# Fitting a minibinder to a bacterial mannose-binding lectin

A surface of short strands and loops poses a mixed chemical problem. It offers patches of carbon that a partner can bury, but between them lie polar side chains and exposed backbone, which give up their bonds to water when covered. A binder has to be greasy and polar in the appropriate places, often only an atom or two apart. Here the surface belongs to a bacterial D-mannose binding lectin, and the binder is an 82-residue miniprotein.

The target sequence: MANTLSPNQYLVPTGTPGLNQLISSDGRFTFVLQNDGNLVLYRTGFISPSGALWASGTNGKPVQMAVMQNDGNFVIYDRNHSPLWASNTSGRPRSYLVLQNDGNVVIYQPNVPIWATNTAGRSI

The starting binder: DENYELIIEQDLSEREKELIRRAAEKYVREAPEEIRKRIKRARFLGSQESGGVMHFLFSIKLKDVKKDIPVLVTLDREELKV

A model of the two together, with the target as the first chain:
């Protein structure tokens, strides 16, 4: 049960073998790239058009993947490698995406330093 | 002249590297001619195996394009054989 996309991990549409969805660790939320091309957050067990909590709006497009890029941008690409939707969060390397137990889907950037001695590169 | 550099930074088996090379070659073979001529580098980013297929994610550098392009290549059961 995966709830996270690490850098360079991706979802593929439900009609394609592979990782199609994330499920929150408590099992209550599903974040799925559908075969129709839409990326949708549902409450698990209420997977229907009326049960969608959020959607990318890419239904009907020839979606190939949704990728959590190492540059911090989360992007849905078509089969021609053109972006169809993006979180627009580039410039934040090593960011990762989490489907949380509160039902939120969040991109975090780890390892942001908040204090240092500034002693890197000091010889013995 | 369609010379490009395939970069595999991960410490992988020869079998895994062969499959990655196949995937990169499939992308190049299937690309439109104007794109194929411009491919400078393919960096392997990772793979995913499921249901008898493998997906390979590459970062592709094209001539005169500043940002690399992520490309997903899928090898089916027949393409994964030997």
């Amino acid at each position: 049960m995966a709830n996270t996309l690490s850098p360079n991990q991706y979802l593929v549409p439900t009609g394609t073998p592979g990782l199609n969805q994330l499920i929150s660790s408590d099992g209550r939320f599903t974040f799925v790239l559908q075969n129709d091309g839409n990326l949708v957050l549902y409450r698990t067990g209420f997977i229907s058009p009326s049960g969608a909590l959020w959607a990318s709006g890419t239904n009907g497009k020839p979606v190939q993947m949704a990728v959590m890029q190492n540059d911090g941008n989360f992007v849905i690409y078509d089969r021609n490698h053109s972006p169809l939707w993006a979180s627009n969060t580039s410039g934040r390397p090593r960011s990762y995406l989490v489907l949380q137990n509160d039902g939120n889907v969040v991109i975090y950037q780890p390892n942001v330093p908040i204090w240092a001695t500034n002693t890197a590169g000091r010889s013995i | 002249d369609e010379n490009y550099e395939l970069i595999i930074e991960q410490d992988l088996s020869e079998r895994e590297k062969e499959l990655i090379r196949r995937a990169a070659e499939k992308y190049v073979r299937e690309a439109p001619e104007e794109i194929r001529k411009r491919i400078k580098r393919a960096r392997f980013l990772g793979s995913q195996e499921s249901g008898g297929v493998m997906h390979f994610l590459f970062s592709i550098k094209l001539k005169d394009v500043k940002k690399d392009i992520p490309v997903l290549v899928t090898l089916d059961r027949e393409e994964l054989k030997v």

All the structures and binding outcomes that follow come from computation, and none from experiment.

The starting binder meets the lectin with three strands. Its second strand, carrying Leu45, Gln48 and Ser50, runs from the target's Asn8 past Tyr10 to the loop around Gly18. The third adds Val53, His55 and Leu57, and the fourth reaches the target's Gln64, Met65, Tyr77 and His81. Each round makes one or two substitutions in the parent, the best design up to that point, and compares the result with it.

## The third and fourth strands

Round 1 puts proline in place of Val71, on the binder's fourth strand, and the result is inferior by the score. Valine rests against the target's His81, whereas the proline variant cannot be placed reliably on the lectin. Proline removes a backbone NH and restricts the chain, so a second one directly after Pro70 may distort the strand.

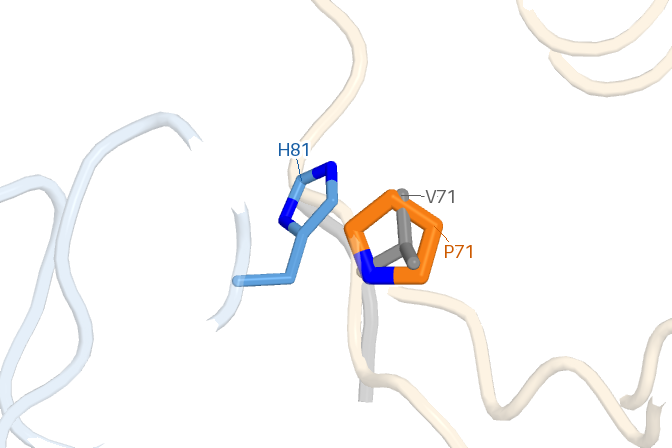
Proline in place of Val71 near the target's His81, with the old side chain gray, the new one orange and target residues blue. These views use one predicted model apiece and draw its polar contacts as dashes; a bond that most other predictions lack is treated as absent in the text.

With serine in place of Leu57 on the third strand, round 2 is far inferior. Leucine lies against the target's Asn8, Tyr10 and Met65, and without it the binding arrangement becomes uncertain. A small hydroxyl side chain probably leaves that largely nonpolar patch unfilled.

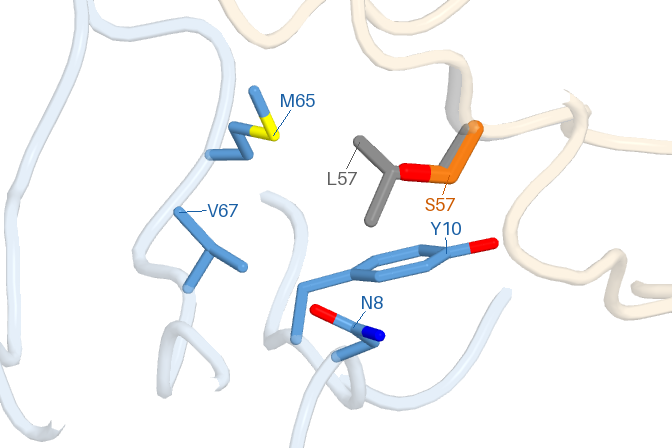
Serine in place of Leu57, laid onto the parent's pose, with the target's Asn8, Tyr10, Met65 and Val67.

## The second strand

Round 3 combines leucine in place of Gly46 with leucine in place of Gln48, and the pair is far inferior by the score. In the parent, Gly46 only grazes the target's Tyr10, while Gln48 leans on that residue and hydrogen-bonds to the backbone of Leu19. The variant has no dependable pose. Leucine cannot replace the amide's hydrogen bond and may be too bulky at 46, but the two effects cannot be separated.

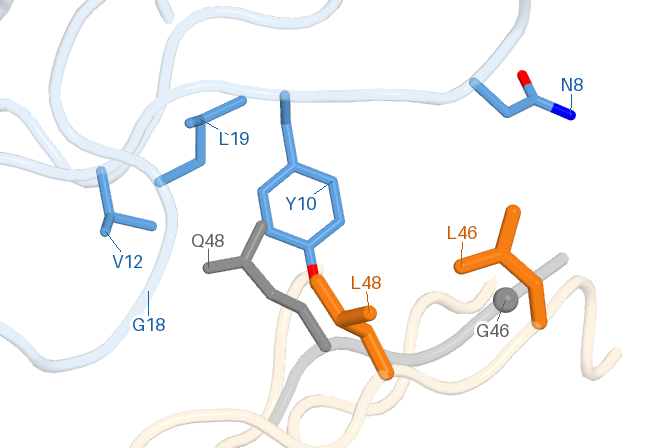
Leucines in place of Gly46 and Gln48, with the target's Asn8, Tyr10, Gly18 and Leu19.

Phenylalanine in place of Ser50 makes round 4 inferior to the parent. The serine nestles against the target's Pro17 and Gly18 and hydrogen-bonds to the Gly18 backbone. The variant's position is unresolved, though a large ring with no hydroxyl seems a poor match for so close a polar contact.

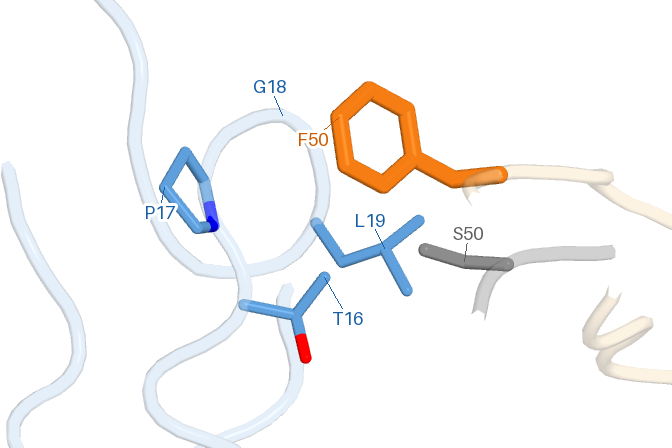
Phenylalanine in place of Ser50, beside the target's loop from Thr16 to Leu19.

Round 5 tries valine in place of Gly46 alone, and it too is inferior by the score. The glycine's faint contact with the target's Tyr10 gives way to a complex too uncertain to interpret. Branched, nonpolar side chains may fit badly here, which would also agree with round 3.

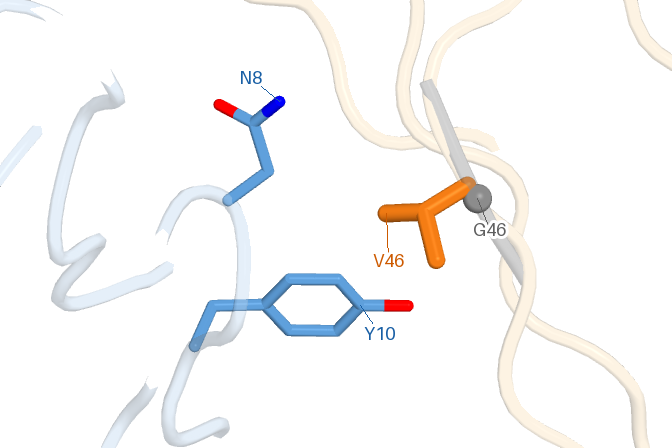
Valine in place of Gly46, near the target's Asn8 and Tyr10.

## Around the target's Met65 and His81

In round 6, methionine in place of Leu72 gives an inferior design. This fourth-strand leucine touches the target's Tyr10, Gln64 and Met65, and its backbone hydrogen-bonds to Gln64. No trustworthy pose emerges with methionine. Since both residues are hydrophobic, the difference may lie in leucine's compact, branched shape.

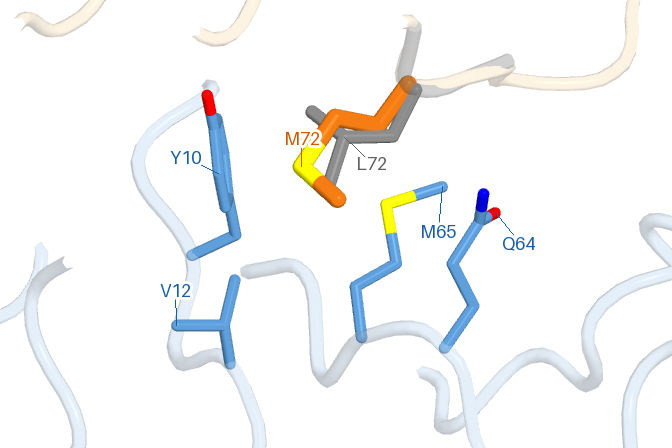
Methionine in place of Leu72, with the target's Tyr10, Val12, Gln64 and Met65.

Arginine in place of Leu57, in round 7, is far inferior by the score. The leucine's fit against the target's Asn8, Tyr10 and Met65 is replaced by no clear arrangement. Arginine brings a long, charged side chain to a patch with no acidic residue among those three, and probably cannot pay the cost of burial.

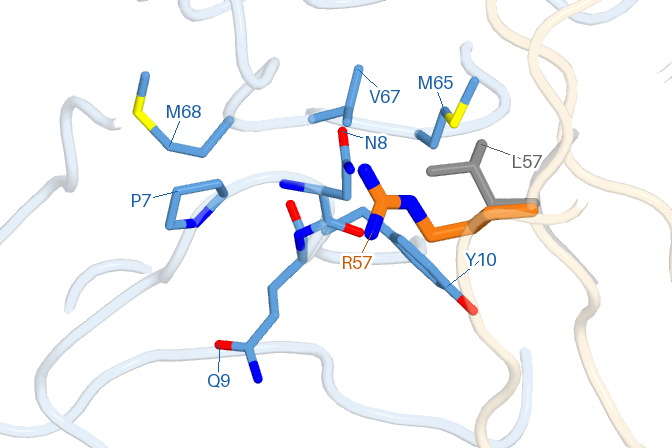
Arginine in place of Leu57, laid onto the parent's pose, with target residues including Asn8, Tyr10, Met65 and Val67.

Round 8 has lysine in place of Pro70 and comes out inferior. Proline meets the target's Tyr77, a common kind of pairing between a proline ring and an aromatic residue. The lysine variant is not docked with any certainty, perhaps because it gives up both that ring and its rigidity.

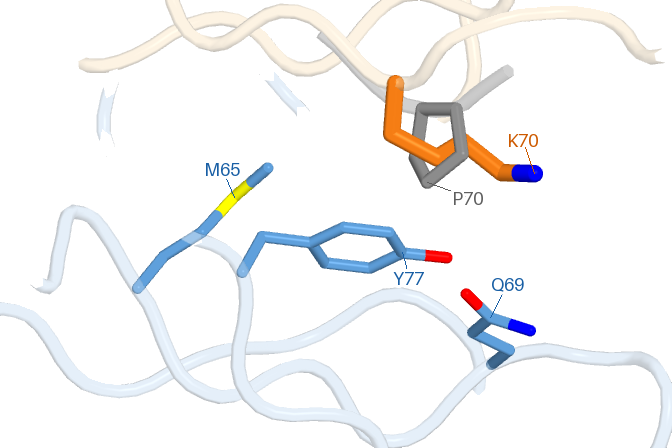
Lysine in place of Pro70, with the target's Met65, Gln69 and Tyr77.

Round 9 pairs glutamate in place of Lys67 with methionine in place of Val71, and is inferior by the score. Lys67 sits in a binder loop with no lasting target contact, while Val71 touches the target's His81. The variant's pose is doubtful. Losing a strand-favoring valine could matter, as could the charge reversal. After nine rounds the starting design is still the parent.

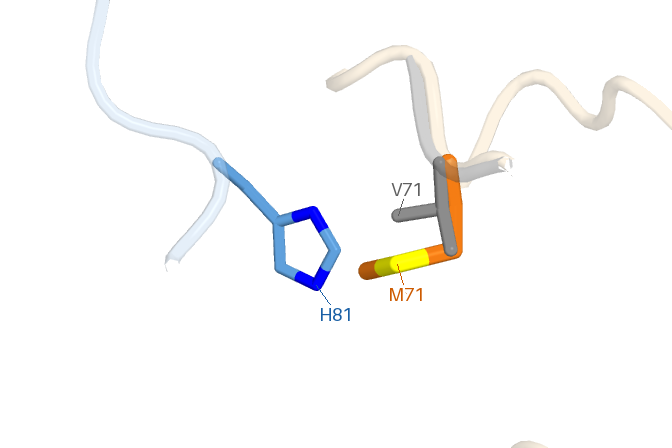
Methionine in place of Val71, next to the target's His81.

## Along the target's Asn8 and Tyr10

Serine in place of Gly46, in round 10, is superior by the score. Where glycine merely brushed the target's Tyr10, serine lies against Asn8 and hydrogen-bonds to its backbone. Elsewhere, the binder's Ser50 loses its contact with Pro17. Set beside valine and leucine, this suggests that position 46 suits a small side chain able to engage exposed backbone. The Ser46 design becomes the parent.

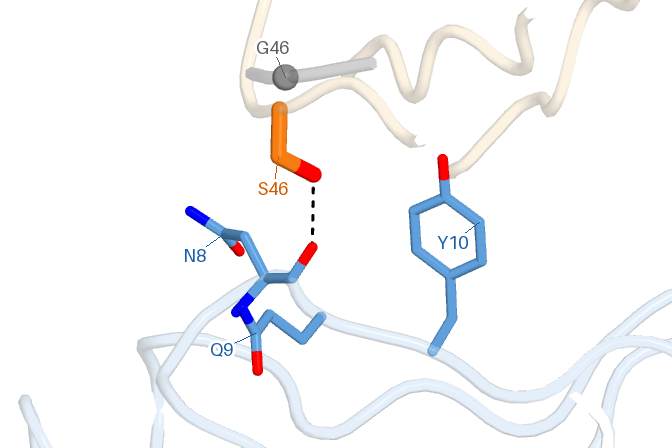
Serine in place of Gly46, with the target's Asn8, Gln9 and Tyr10.

Round 11 puts phenylalanine in place of Leu57 and is far inferior to this new parent. Again the leucine's contacts with the target's Asn8, Tyr10 and Met65 give way to an unsettled pose. A smaller polar residue, a charged one and now an aromatic one have all cost a great deal, so the site appears to select for shape as well as hydrophobicity.

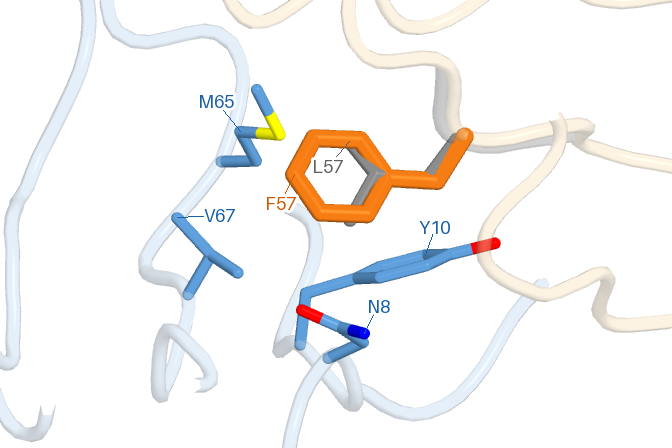
Phenylalanine in place of Leu57, with the target's Asn8, Tyr10, Met65 and Val67.

For round 12, glutamine in place of His55 on the third strand proves inferior by the score. Glutamine keeps the main-chain hydrogen bond to the target's Tyr10 and the bond to Pro17's backbone, but loses histidine's packing against Tyr10. The binder's Pro70 gains contact with Met65 and a backbone bond to His81. Meanwhile its Gln48 loses the hydrogen bonds it makes to Tyr10 in the parent, along with a contact to Gly18. That disturbance on the neighboring strand may be the real cost.

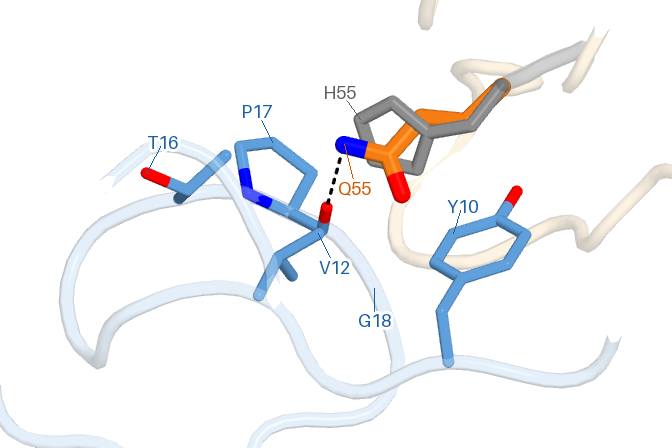
Glutamine in place of His55, with the target's Tyr10, Val12, Pro17 and Gly18.

## The fourth strand, from Leu72 to Thr74

Tyrosine in place of Leu72 leaves round 13 far inferior. Leucine fits among the target's Tyr10, Gln64 and Met65, but the tyrosine variant finds no convincing placement. As with methionine, shape is the likely issue, and a broad, rigid ring may be harder to accommodate than a flexible chain.

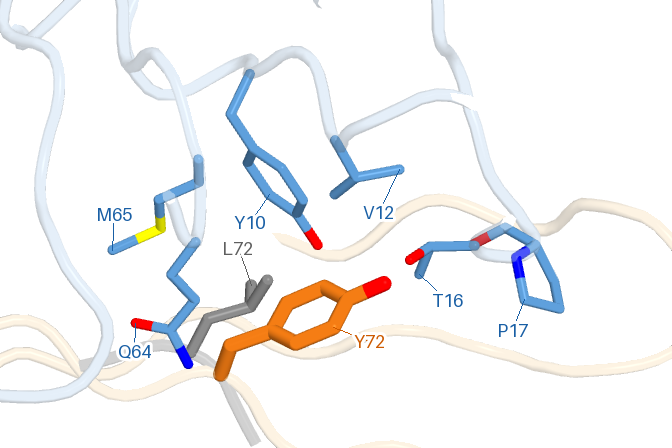
Tyrosine in place of Leu72, with target residues including Tyr10, Val12, Gln64 and Met65.

Round 14 puts tyrosine in place of Thr74, two residues further along, and is far superior by the score. Threonine makes no consistent contact with the lectin, whereas tyrosine reaches the target's Thr16. The binder's Ser50 regains Pro17, and its His55 adds a hydrogen bond to Tyr10 and a contact with Val12, although Gln48 and Ser50 both stop packing against Gly18.

The ring seems to extend the interface into unused space, where at 72 it had to displace a side chain that already fitted. Tyr74 joins Ser46 in the parent.

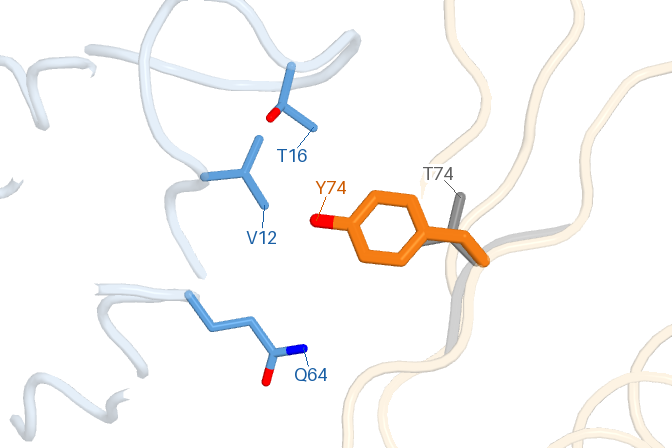
Tyrosine in place of Thr74, with the target's Val12, Thr16 and Gln64.

## The binder's first helix and a nearby loop

With proline in place of Asp11, round 15 is about level with the parent by the score. Neither residue has a steady target contact from this binder loop, which apparently tolerates the stiffer backbone. The substitution is not kept.

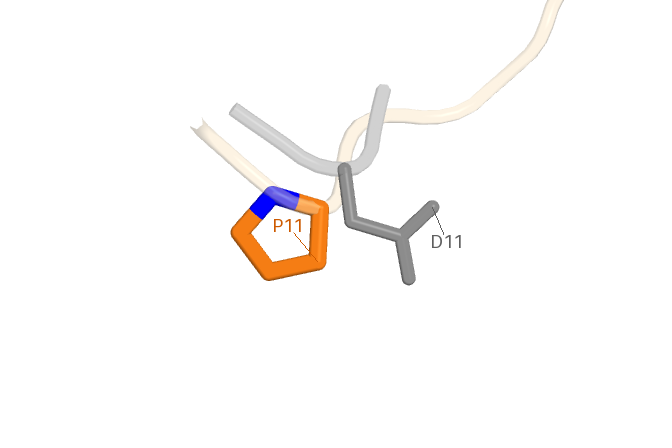
Proline in place of the binder's Asp11, with no target residue close enough to draw.

Alanine in place of Glu18, in round 16, also leaves the score essentially unchanged. This position in the binder's first helix makes no lasting contact before or after, and both residues are comfortable in helices. The parent keeps its glutamate.

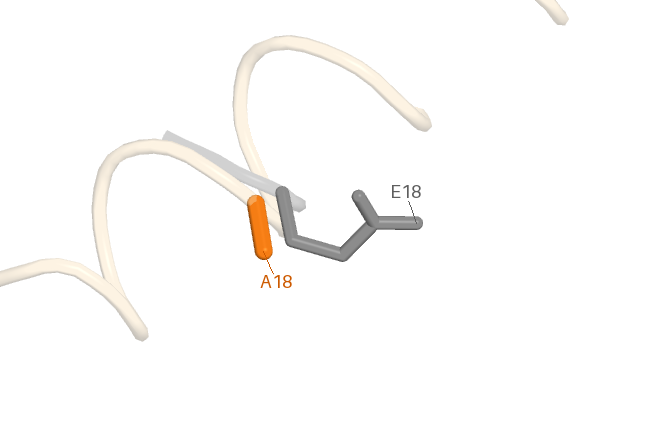
Alanine in place of the binder's Glu18, with no target residue near enough to show.

## Between the target's Tyr10 and its loop

Round 17 combines threonine in place of Ile35 with serine in place of His55, and the pair is superior by the score. Position 35, in the binder's second helix, has no steady target contact in either form. Ser55 retains both the main-chain and side-chain hydrogen bonds to the target's Tyr10, while giving up histidine's packing against Tyr10 and Val12 and its bond to Pro17's backbone. The binder's Tyr74 now lies against Pro17 and hydrogen-bonds to that backbone itself.

One reading is that the smaller residue makes room for Tyr74, which the glutamine variant of round 12 did not have. Neither substitution is tested alone, however, so the gain belongs to the pair, and both carry forward.

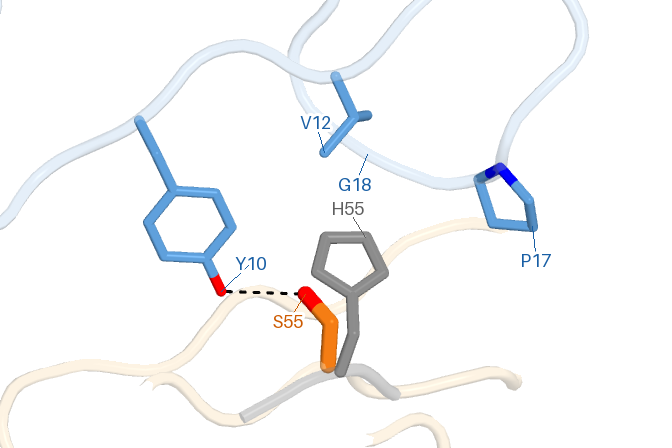
Serine in place of His55, with the target's Tyr10, Val12, Pro17 and Gly18.

In round 18, tyrosine in place of Leu45 together with arginine in place of Gln48 is far inferior by the score. Tyr45 touches the target's Asn8 just as leucine does. Arg48, though, only rests against Leu19, losing glutamine's packing against Tyr10 and its hydrogen bonds to both Tyr10 and Leu19. That loss is the more visible explanation and agrees with round 3, but Gln48 is never changed on its own.

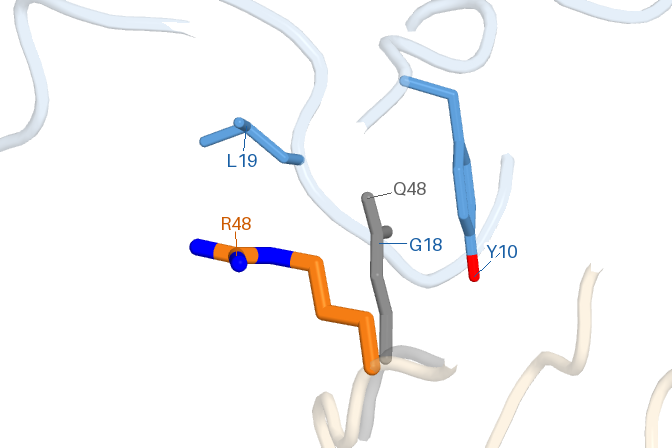
Arginine in place of Gln48, with the target's Tyr10, Gly18 and Leu19.

## What this surface asks of a binder

The best design overall is the one from round 17, carrying Thr35, Ser46, Ser55 and Tyr74. It is far superior to the start by the score, and its interface is predicted with confidence.

Its sequence: DENYELIIEQDLSEREKELIRRAAEKYVREAPEETRKRIKRARFLSSQESGGVMSFLFSIKLKDVKKDIPVLVYLDREELKV

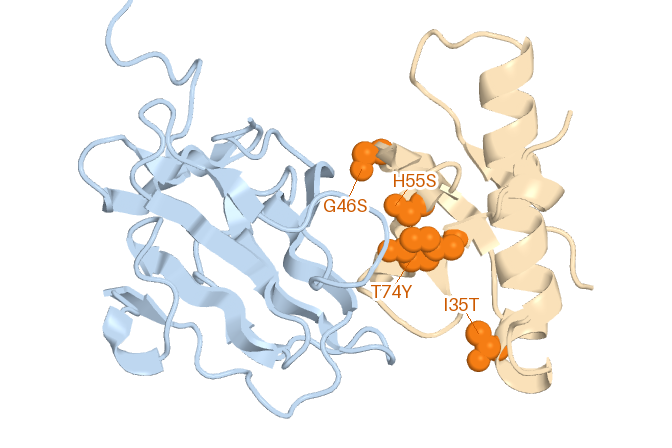
The final complex, with the target pale blue, the binder pale orange and the side chains that differ from the start as orange spheres.

The predictions favor a binder organized around the target's Tyr10. Leucines at binder positions 57 and 72 cover that residue and Met65, and every replacement tried for either is inferior. On the fourth strand, Pro70 meets the target's Met65, Tyr77 and His81, with Ile69 and Val71 also against His81. Leu45 and Val53 add nonpolar contacts at the target's Asn8 and Pro17.

Beside this packing, the models prefer modest, uncharged hydrogen-bonding side chains: Ser46 for the backbone of the target's Asn8, Gln48 for Tyr10 and Leu19, and Ser50 for Gly18. Ser55 bonds to Tyr10, though its benefit is seen only alongside Thr35 with Tyr74 present. Added bulk pays at position 74, where tyrosine reaches the target's Thr16 and Pro17.

The predictions argue against aromatic rings at 50, 57 and 72, charged side chains at 57 and 70, a small polar one at 57, branched nonpolar ones at 46 and proline at 71. With less certainty, they also discourage giving up the amide at 48.